Q: The target is a bacterial DUF1330 domain-containing protein: MRYARAIIGTHRNRPLHDFMPDSAPAYLIGHITIKDEAKWARYRAGVPATLEPWGGELVFRGRRAAVLAGHHDATDTVVLRFPDLASLQGWFNSSAYQALIPVREQAADVVLVAYES

The starting antibody Fv, numbered sequentially along each chain, is: VH: EVQLVQSGAEVKKPGSSVKVSCKASGGDFSLSIISWVRQAPGQGLEWMGAILPLVDLTNYAQKFQGRVTITADESTSTAYMELSSLRSEDTAVYYCARLDLGSPDENYWGQGTLVTVSS VL: NFMLTQPHSVSESPGKTVTISCTRSSGSIGSNAVQWYQQRPGSAPTTVIYENSQRPSGVPDRFSGSIDSSSNSASLTISGLKTEDEADYYCQSSDSGPRAWVFGGGTKLTVL

Computed backbone of the complex, before any changes:
């Protein structure tokens, strides 16, 4: 439970001390055009396990209902939140997530963008 | 207790095939990447390929494409590596290594299986 | 499509600090996580560093890992050297192109 604090250099006992650095969450937004529903479902089944070591959380998953203004071709969107940009980058480059990319590519065309907040 | 247990040493003739097993214990086997790595005498580590059963994915090093087949049996939590058309330069210790998608804190390695190819 | 280059051997005295380098030939070292394995003669490899800088349970904190984008390399640092640290050390990363593991050539650490 205190793993993330040990990595950052503070004890897990959530001290109220000013030495804890503030970090801004980072977000991954994925715009998805599904090509193979069965492979997409298998990819999706694997992603949650890869997120946990990095503190990643699913914030939103939705299917496009309508384009209210402008252009948006992707049919599905996901939003993941991470404690900071370094955690998001660590996840994306992790051996576990990278192993899922071949099935992701067979399953869908994606645009994945990292955002700072 | 050992978490990956491999089958015993084998002596094979050139042109034959060998199939090495790797039985995993603990964790969710379907969430495991099982890689196969070999080491010829006095040489470094060489990746052969891997399997991730959850997403029905196998991947092979180009050097071994066409000669290696990696499979998994989820009911027995066992991965297999089969290498065909054996030559003397395939003499090596063959290792399996496991990475759990949700617990990347260490890769577990099997004890190794010596395969000797001689006439 | 990239190689990982390690020194063939390194040596240092007990109690001192050694650093083993692992230089990536193309693409960024930060693009794929780096692992480090220790292999004693006659034994299977064991993991001493995963995900660039993390230690598995049971690995002493005198083992540390880092990456450096300016030299495009990873480093394994062992402080407080002990004779039991004498082993071969391999770095490893993944190549996203062919989706394969890439090992460095290995470094023999001698503790004198």

A: All structures and binding changes here are computed predictions, unconfirmed by measurement.

Q: Light-chain Q54I replaces a glutamine that grazes target Tyr3. Is predicted binding stronger or weaker?

A: Neither; about equal, so the starting design remains the current lead. Isoleucine cannot be placed reliably, but the glutamine probably contributes little.

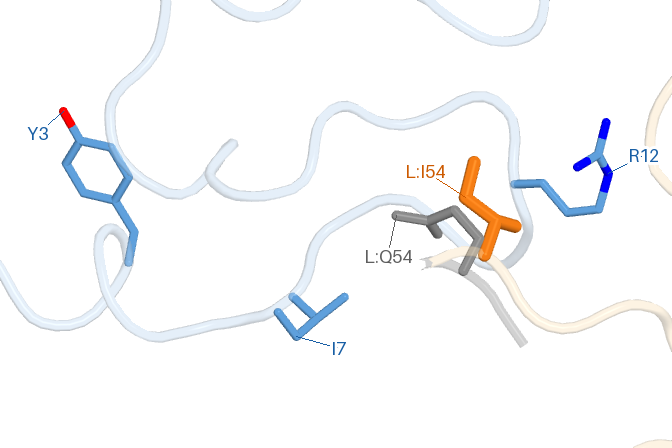
Light-chain Q54I near target Tyr3, Ile7 and Arg12, with the old side chain gray, the new one orange and target residues blue. Each close-up shows one of several predicted models, with close polar atoms joined by dashes; a bond that most other predictions lack is treated as absent in the text.

Q: Heavy-chain Leu101 rests against target Thr50 and Ala96. Is the L101I variant predicted to bind more tightly than the current lead?

A: No, more weakly. Its pose is uncertain, but branching closer to the backbone may spoil a fit that suits leucine.

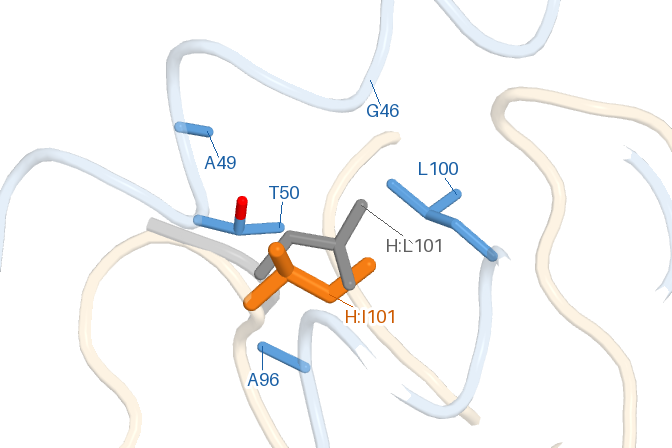
Heavy-chain L101I near target Thr50, Ala96 and Leu100.

Q: Light-chain Q54K/R99F replaces the glutamine beside target Tyr3 and an arginine that touches target Pro102 and forms a salt bridge with Glu105. What would you expect for binding?

A: Probably weaker binding. No dependable structure emerges. Losing the salt bridge may hurt, but the added lysine could also be responsible.

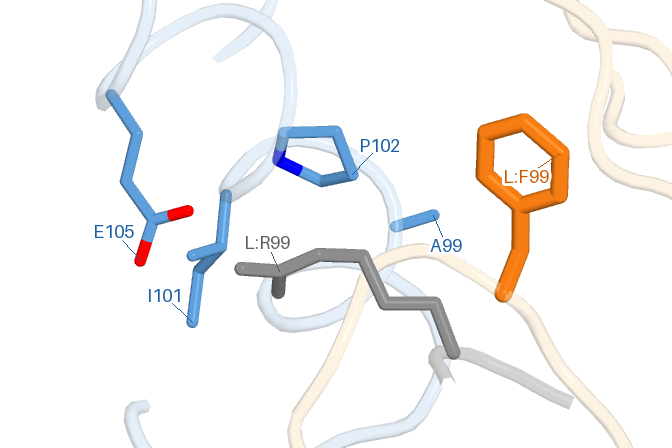
Light-chain R99F, overlaid on the earlier pose, near target Pro102 and Glu105.

Q: Heavy-chain Ser103 has no consistent target contact. Would S103R be worth keeping?

A: Yes, predicted binding improves greatly, making this the current lead. Arginine has no consistent contact either, so the effect seems indirect. Light-chain Gln35 and Glu51 gain hydrogen bonds to target Ser95, while heavy-chain Leu54 lets go of target Arg42 and Ala45.

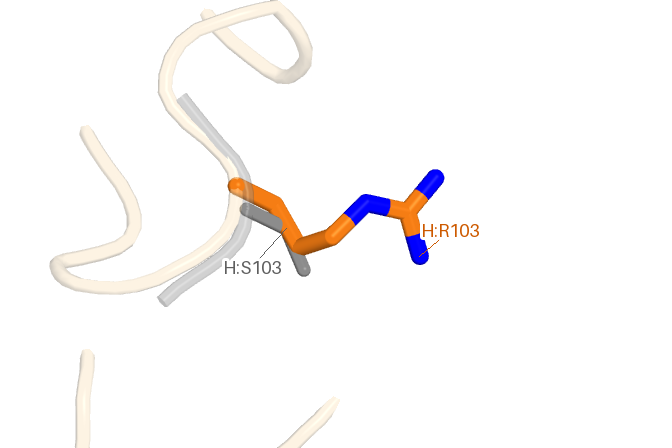
Heavy-chain S103R, with no target residue close enough to draw.

Q: Light-chain Glu51 lies against target Trp54 and Ser94 and hydrogen-bonds to the Ser95 backbone, while light-chain Arg55 has no stable partner on the target. What's the verdict on E51R/R55Y?

A: Unfavourable, with much weaker predicted binding. The new contacts are uncertain. Arginine cannot accept a hydrogen bond as glutamate does, a plausible cause, although neither replacement is isolated.

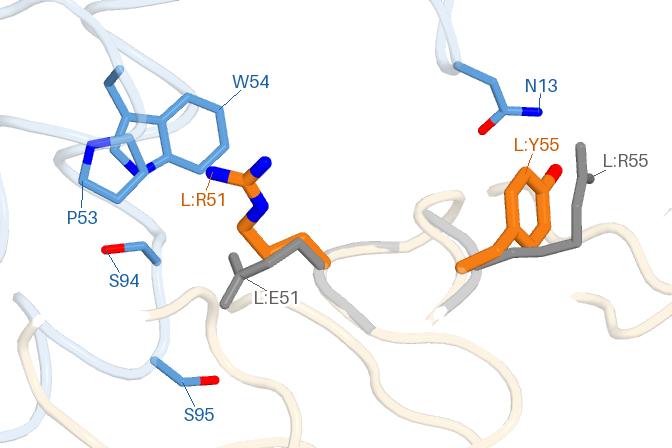
Light-chain E51R/R55Y, overlaid on the earlier pose, near target Trp54, Ser94 and Ser95.

Q: Heavy-chain L99H/G102I replaces a leucine touching target Ser95 and a glycine skimming target Ala49 and Pro53. Stronger or weaker?

A: Far weaker in the prediction, with no trustworthy pose. A polar ring may suit the leucine's space poorly, or isoleucine may strain the loop where glycine lets it bend.

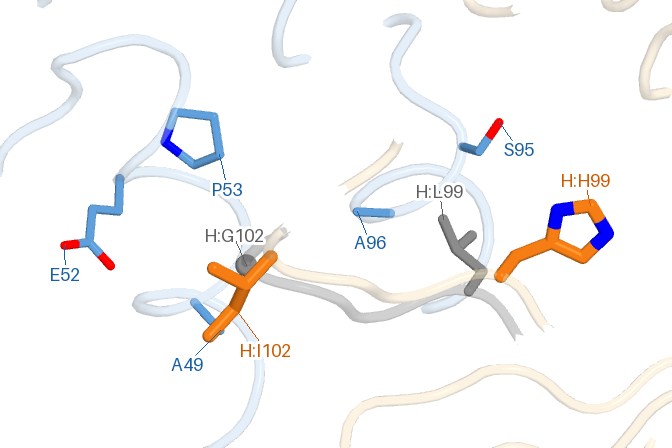
Heavy-chain L99H/G102I near target Ala49, Pro53 and Ser95.

Q: Heavy-chain Leu31 only just reaches target Ala49. Does L31Y tighten modelled binding?

A: Yes, and it joins the current lead. Tyrosine sits against Ala49, its broad ring probably covering this small helix residue better.

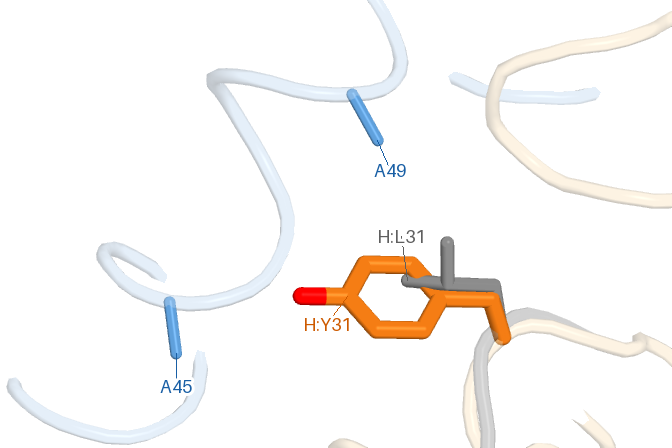
Heavy-chain L31Y near target Ala45 and Ala49.

Q: In the current lead, light-chain Arg99 contacts just target Pro102. What would you expect from R99F alone?

A: Probably no real change, so arginine stays. Phenylalanine meets target Gln98, Ala99 and Pro102, but heavy-chain Leu57 loses its contact with that proline, perhaps cancelling the gain.

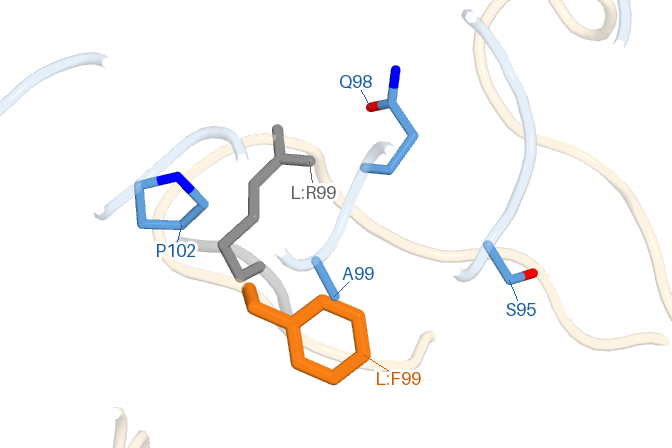
Light-chain R99F near target Gln98, Ala99 and Pro102, with the old binder overlaid on the new pose.

Q: Heavy-chain Val55 nestles among target Arg42, Leu100 and Val103. Would V55F be worth adopting?

A: No, predicted binding declines sharply. The ring has no reliable placement and may be too large for a space that accommodates valine.

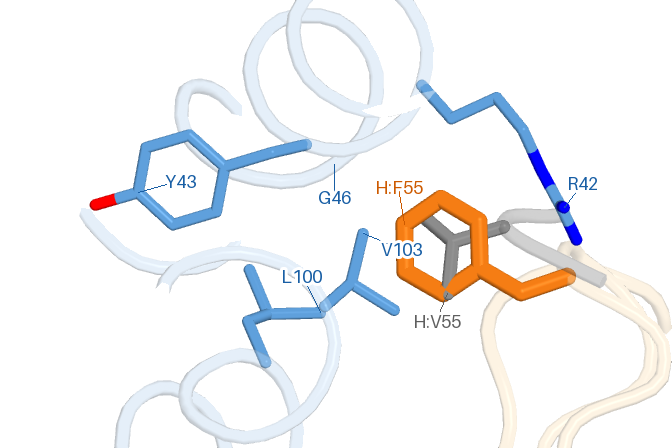
Heavy-chain V55F near target Arg42, Leu100 and Val103.

Q: Light-chain Ala33 shares a backbone hydrogen bond with target Asn93 and touches Ser94; light-chain Glu51 engages target Trp54, Ser94 and Ser95. What's the verdict on A33L/E51L?

A: Unfavourable: computed binding is far weaker. Both leucines contact only target Trp54, and the old residues' hydrogen bonds vanish. Light-chain Gly30 and Asn32 also lose bonds to target Asn93 and Gln98, and heavy-chain Leu99 leaves target Ser95. Hydrophobic contact apparently cannot substitute for this polar network.

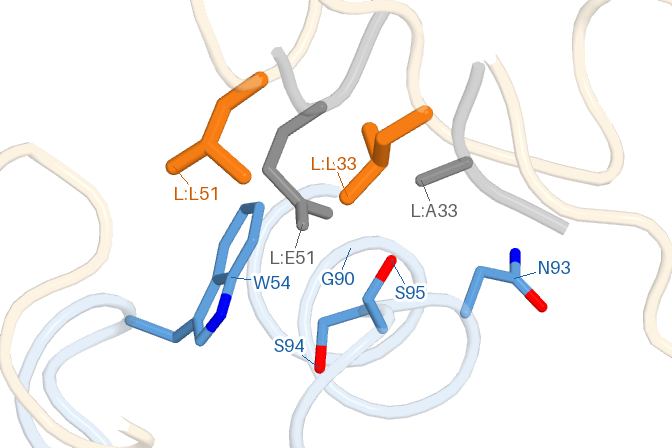
Light-chain A33L/E51L near target Trp54, Asn93, Ser94 and Ser95.

Q: Light-chain Gln54 now lacks any lasting target contact. Is the Q54Y variant predicted to be stronger or weaker?

A: Stronger, and it becomes the current lead. Tyrosine reaches target Ile8 and Gly9, probably adding useful packing at the interface's edge.

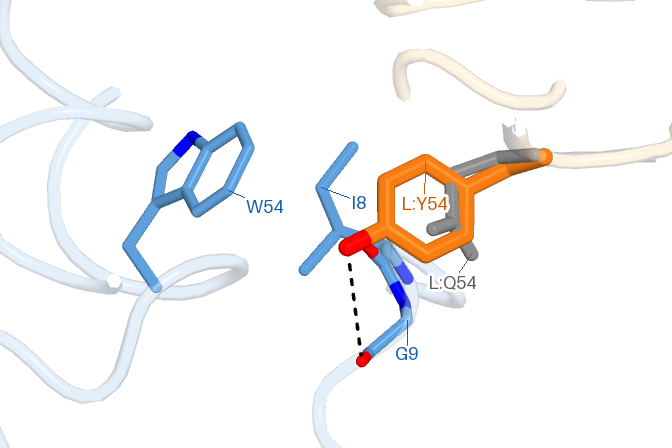
Light-chain Q54Y near target Ile8, Gly9 and Trp54, with the old binder overlaid on the new pose.

Q: Heavy-chain Leu101 still sits against target Thr50 and Ala96. Is the L101F variant expected to bind more tightly?

A: No, far more weakly. Phenylalanine keeps both contacts and adds target Ala49 and Leu100, and heavy-chain Leu52 reaches target Ala99. However, heavy-chain Tyr31 shifts from target Ala49 to Gly46, and heavy-chain Val55 and Asp56 lose target Leu100 and Arg42, respectively. The ring seems to crowd out its neighbours.

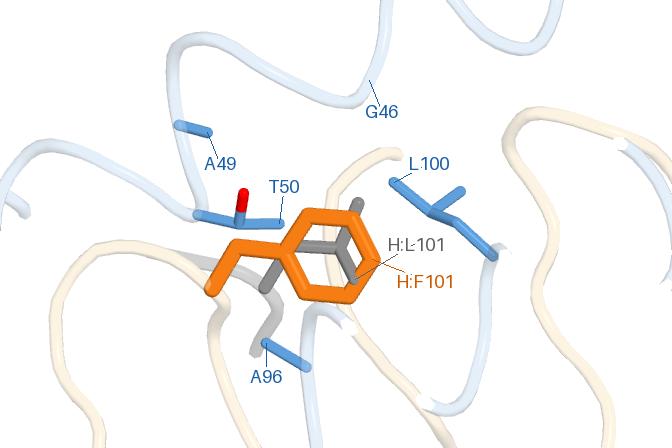
Heavy-chain L101F near target Ala49, Thr50, Ala96 and Leu100.

Q: Light-chain Arg99 now touches target Ile101 and Pro102 and pairs with Glu105, while light-chain Trp101 makes no persistent target contact. What should R99F/W101Y do to predicted binding?

A: Strengthen it, and both enter the current lead. Phenylalanine covers target Gln98, Ala99 and Pro102; tyrosine finds no regular partner. Since R99F alone is neutral in an earlier lead, tyrosine may help indirectly, but the contacts do not show how.

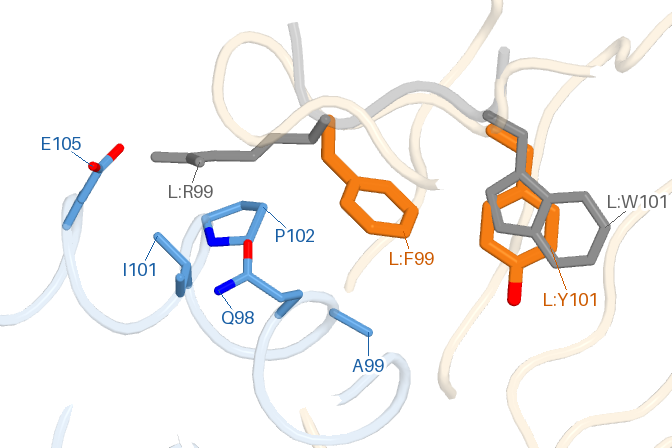
Light-chain R99F/W101Y near target Gln98, Ala99, Pro102 and Glu105.

Q: Heavy-chain L101A shortens the leucine touching target Thr50 and Ala96. Would it be worth keeping?

A: No, modelled binding falls steeply. The geometry is unresolved, but alanine probably leaves a gap between the target's helices.

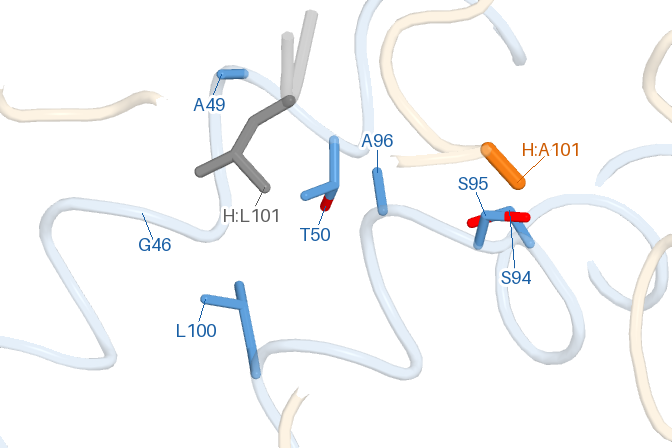
Heavy-chain L101A, overlaid on the earlier pose, near target Thr50, Ala96 and Leu100.

Q: Heavy-chain Gly102 brushes target Ala49 and Pro53, and light-chain Pro98 has no settled target contact. What's the verdict on G102N/P98K?

A: Favourable: predicted binding improves, making this the current lead. Asparagine rests on target Ala49, and lysine grazes target Pro102. Heavy-chain Leu54 regains its backbone hydrogen bond to target Arg42, and light-chain Tyr54 meets target Trp54. These gains may outweigh heavy-chain Asp56 losing target Arg42 and light-chain Phe99 losing target Gln98 and Pro102. Neither replacement can be credited alone.

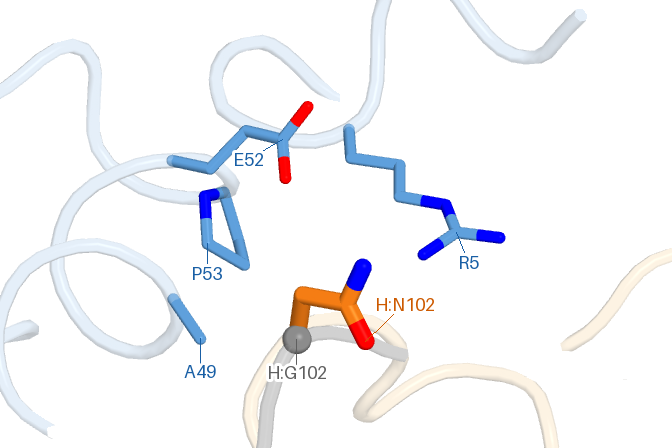
Heavy-chain G102N near target Ala49, Glu52 and Pro53.

Q: Heavy-chain Leu57 lies on target Pro102 and Val103. Light-chain Glu51 touches target Trp54 and Ser94 and hydrogen-bonds to Ser95. Is L57I/E51I stronger or weaker?

A: Much weaker, as predicted binding goes, so it is dropped. Heavy-chain Ile57 only skims target Ala99 and Val103, and light-chain Ile51 retains just target Trp54. Heavy-chain Leu54 and light-chain Gln35 lose their hydrogen bonds to the target, although heavy-chain Asp105 picks up target Ser94 and Ser95. Looser packing and lost polar contacts could both contribute.

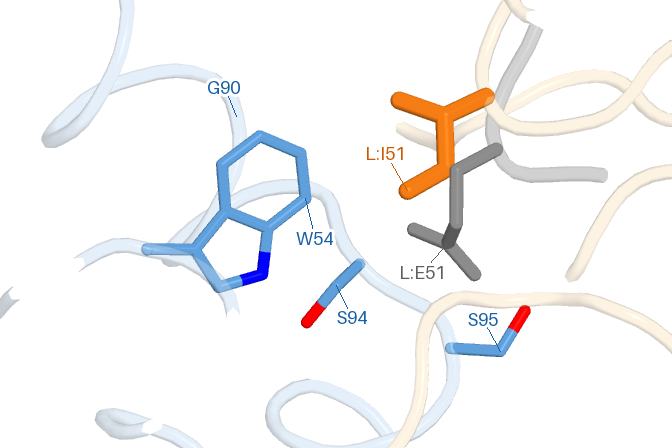
Light-chain E51I near target Trp54, Ser94 and Ser95.

Q: Which design is best overall?

A: The one carrying heavy-chain L31Y/G102N/S103R and light-chain Q54Y/P98K/R99F/W101Y, with a confidently modelled interface and far better predicted binding than the start: VH: EVQLVQSGAEVKKPGSSVKVSCKASGGDFSYSIISWVRQAPGQGLEWMGAILPLVDLTNYAQKFQGRVTITADESTSTAYMELSSLRSEDTAVYYCARLDLNRPDENYWGQGTLVTVSS VL: NFMLTQPHSVSESPGKTVTISCTRSSGSIGSNAVQWYQQRPGSAPTTVIYENSYRPSGVPDRFSGSIDSSSNSASLTISGLKTEDEADYYCQSSDSGKFAYVFGGGTKLTVL

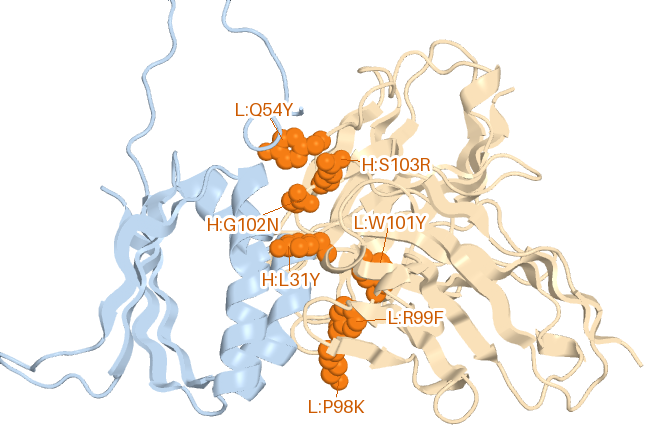
The final complex, with the target pale blue, the binder pale orange and side chains that differ from the start as orange spheres.

Q: What does this target want from a binder?

A: The predictions favour closely fitted hydrophobic side chains against its helices: heavy-chain Leu101 on target Thr50 and Ala96, and heavy-chain Val55 and Leu57 around target Val103. They also favour polar partners for target Asn93, Ser95 and Gln98, supplied by light-chain Asn32, Gln35, Glu51 and Ser96 and the backbones of light-chain Gly30 and Ala33.

At the edges, they favour tyrosine at heavy-chain 31 and light-chain 54. Heavy-chain Arg103 brings a large predicted gain without lasting target contact, while the other retained replacements are supported only as pairs.

They argue against shrinking, enlarging or rebranching heavy-chain Leu101, and against a bulky ring at heavy-chain 55. Light-chain Glu51 also looks best left alone: every variant replacing it has much weaker predicted binding, though each carries a second replacement.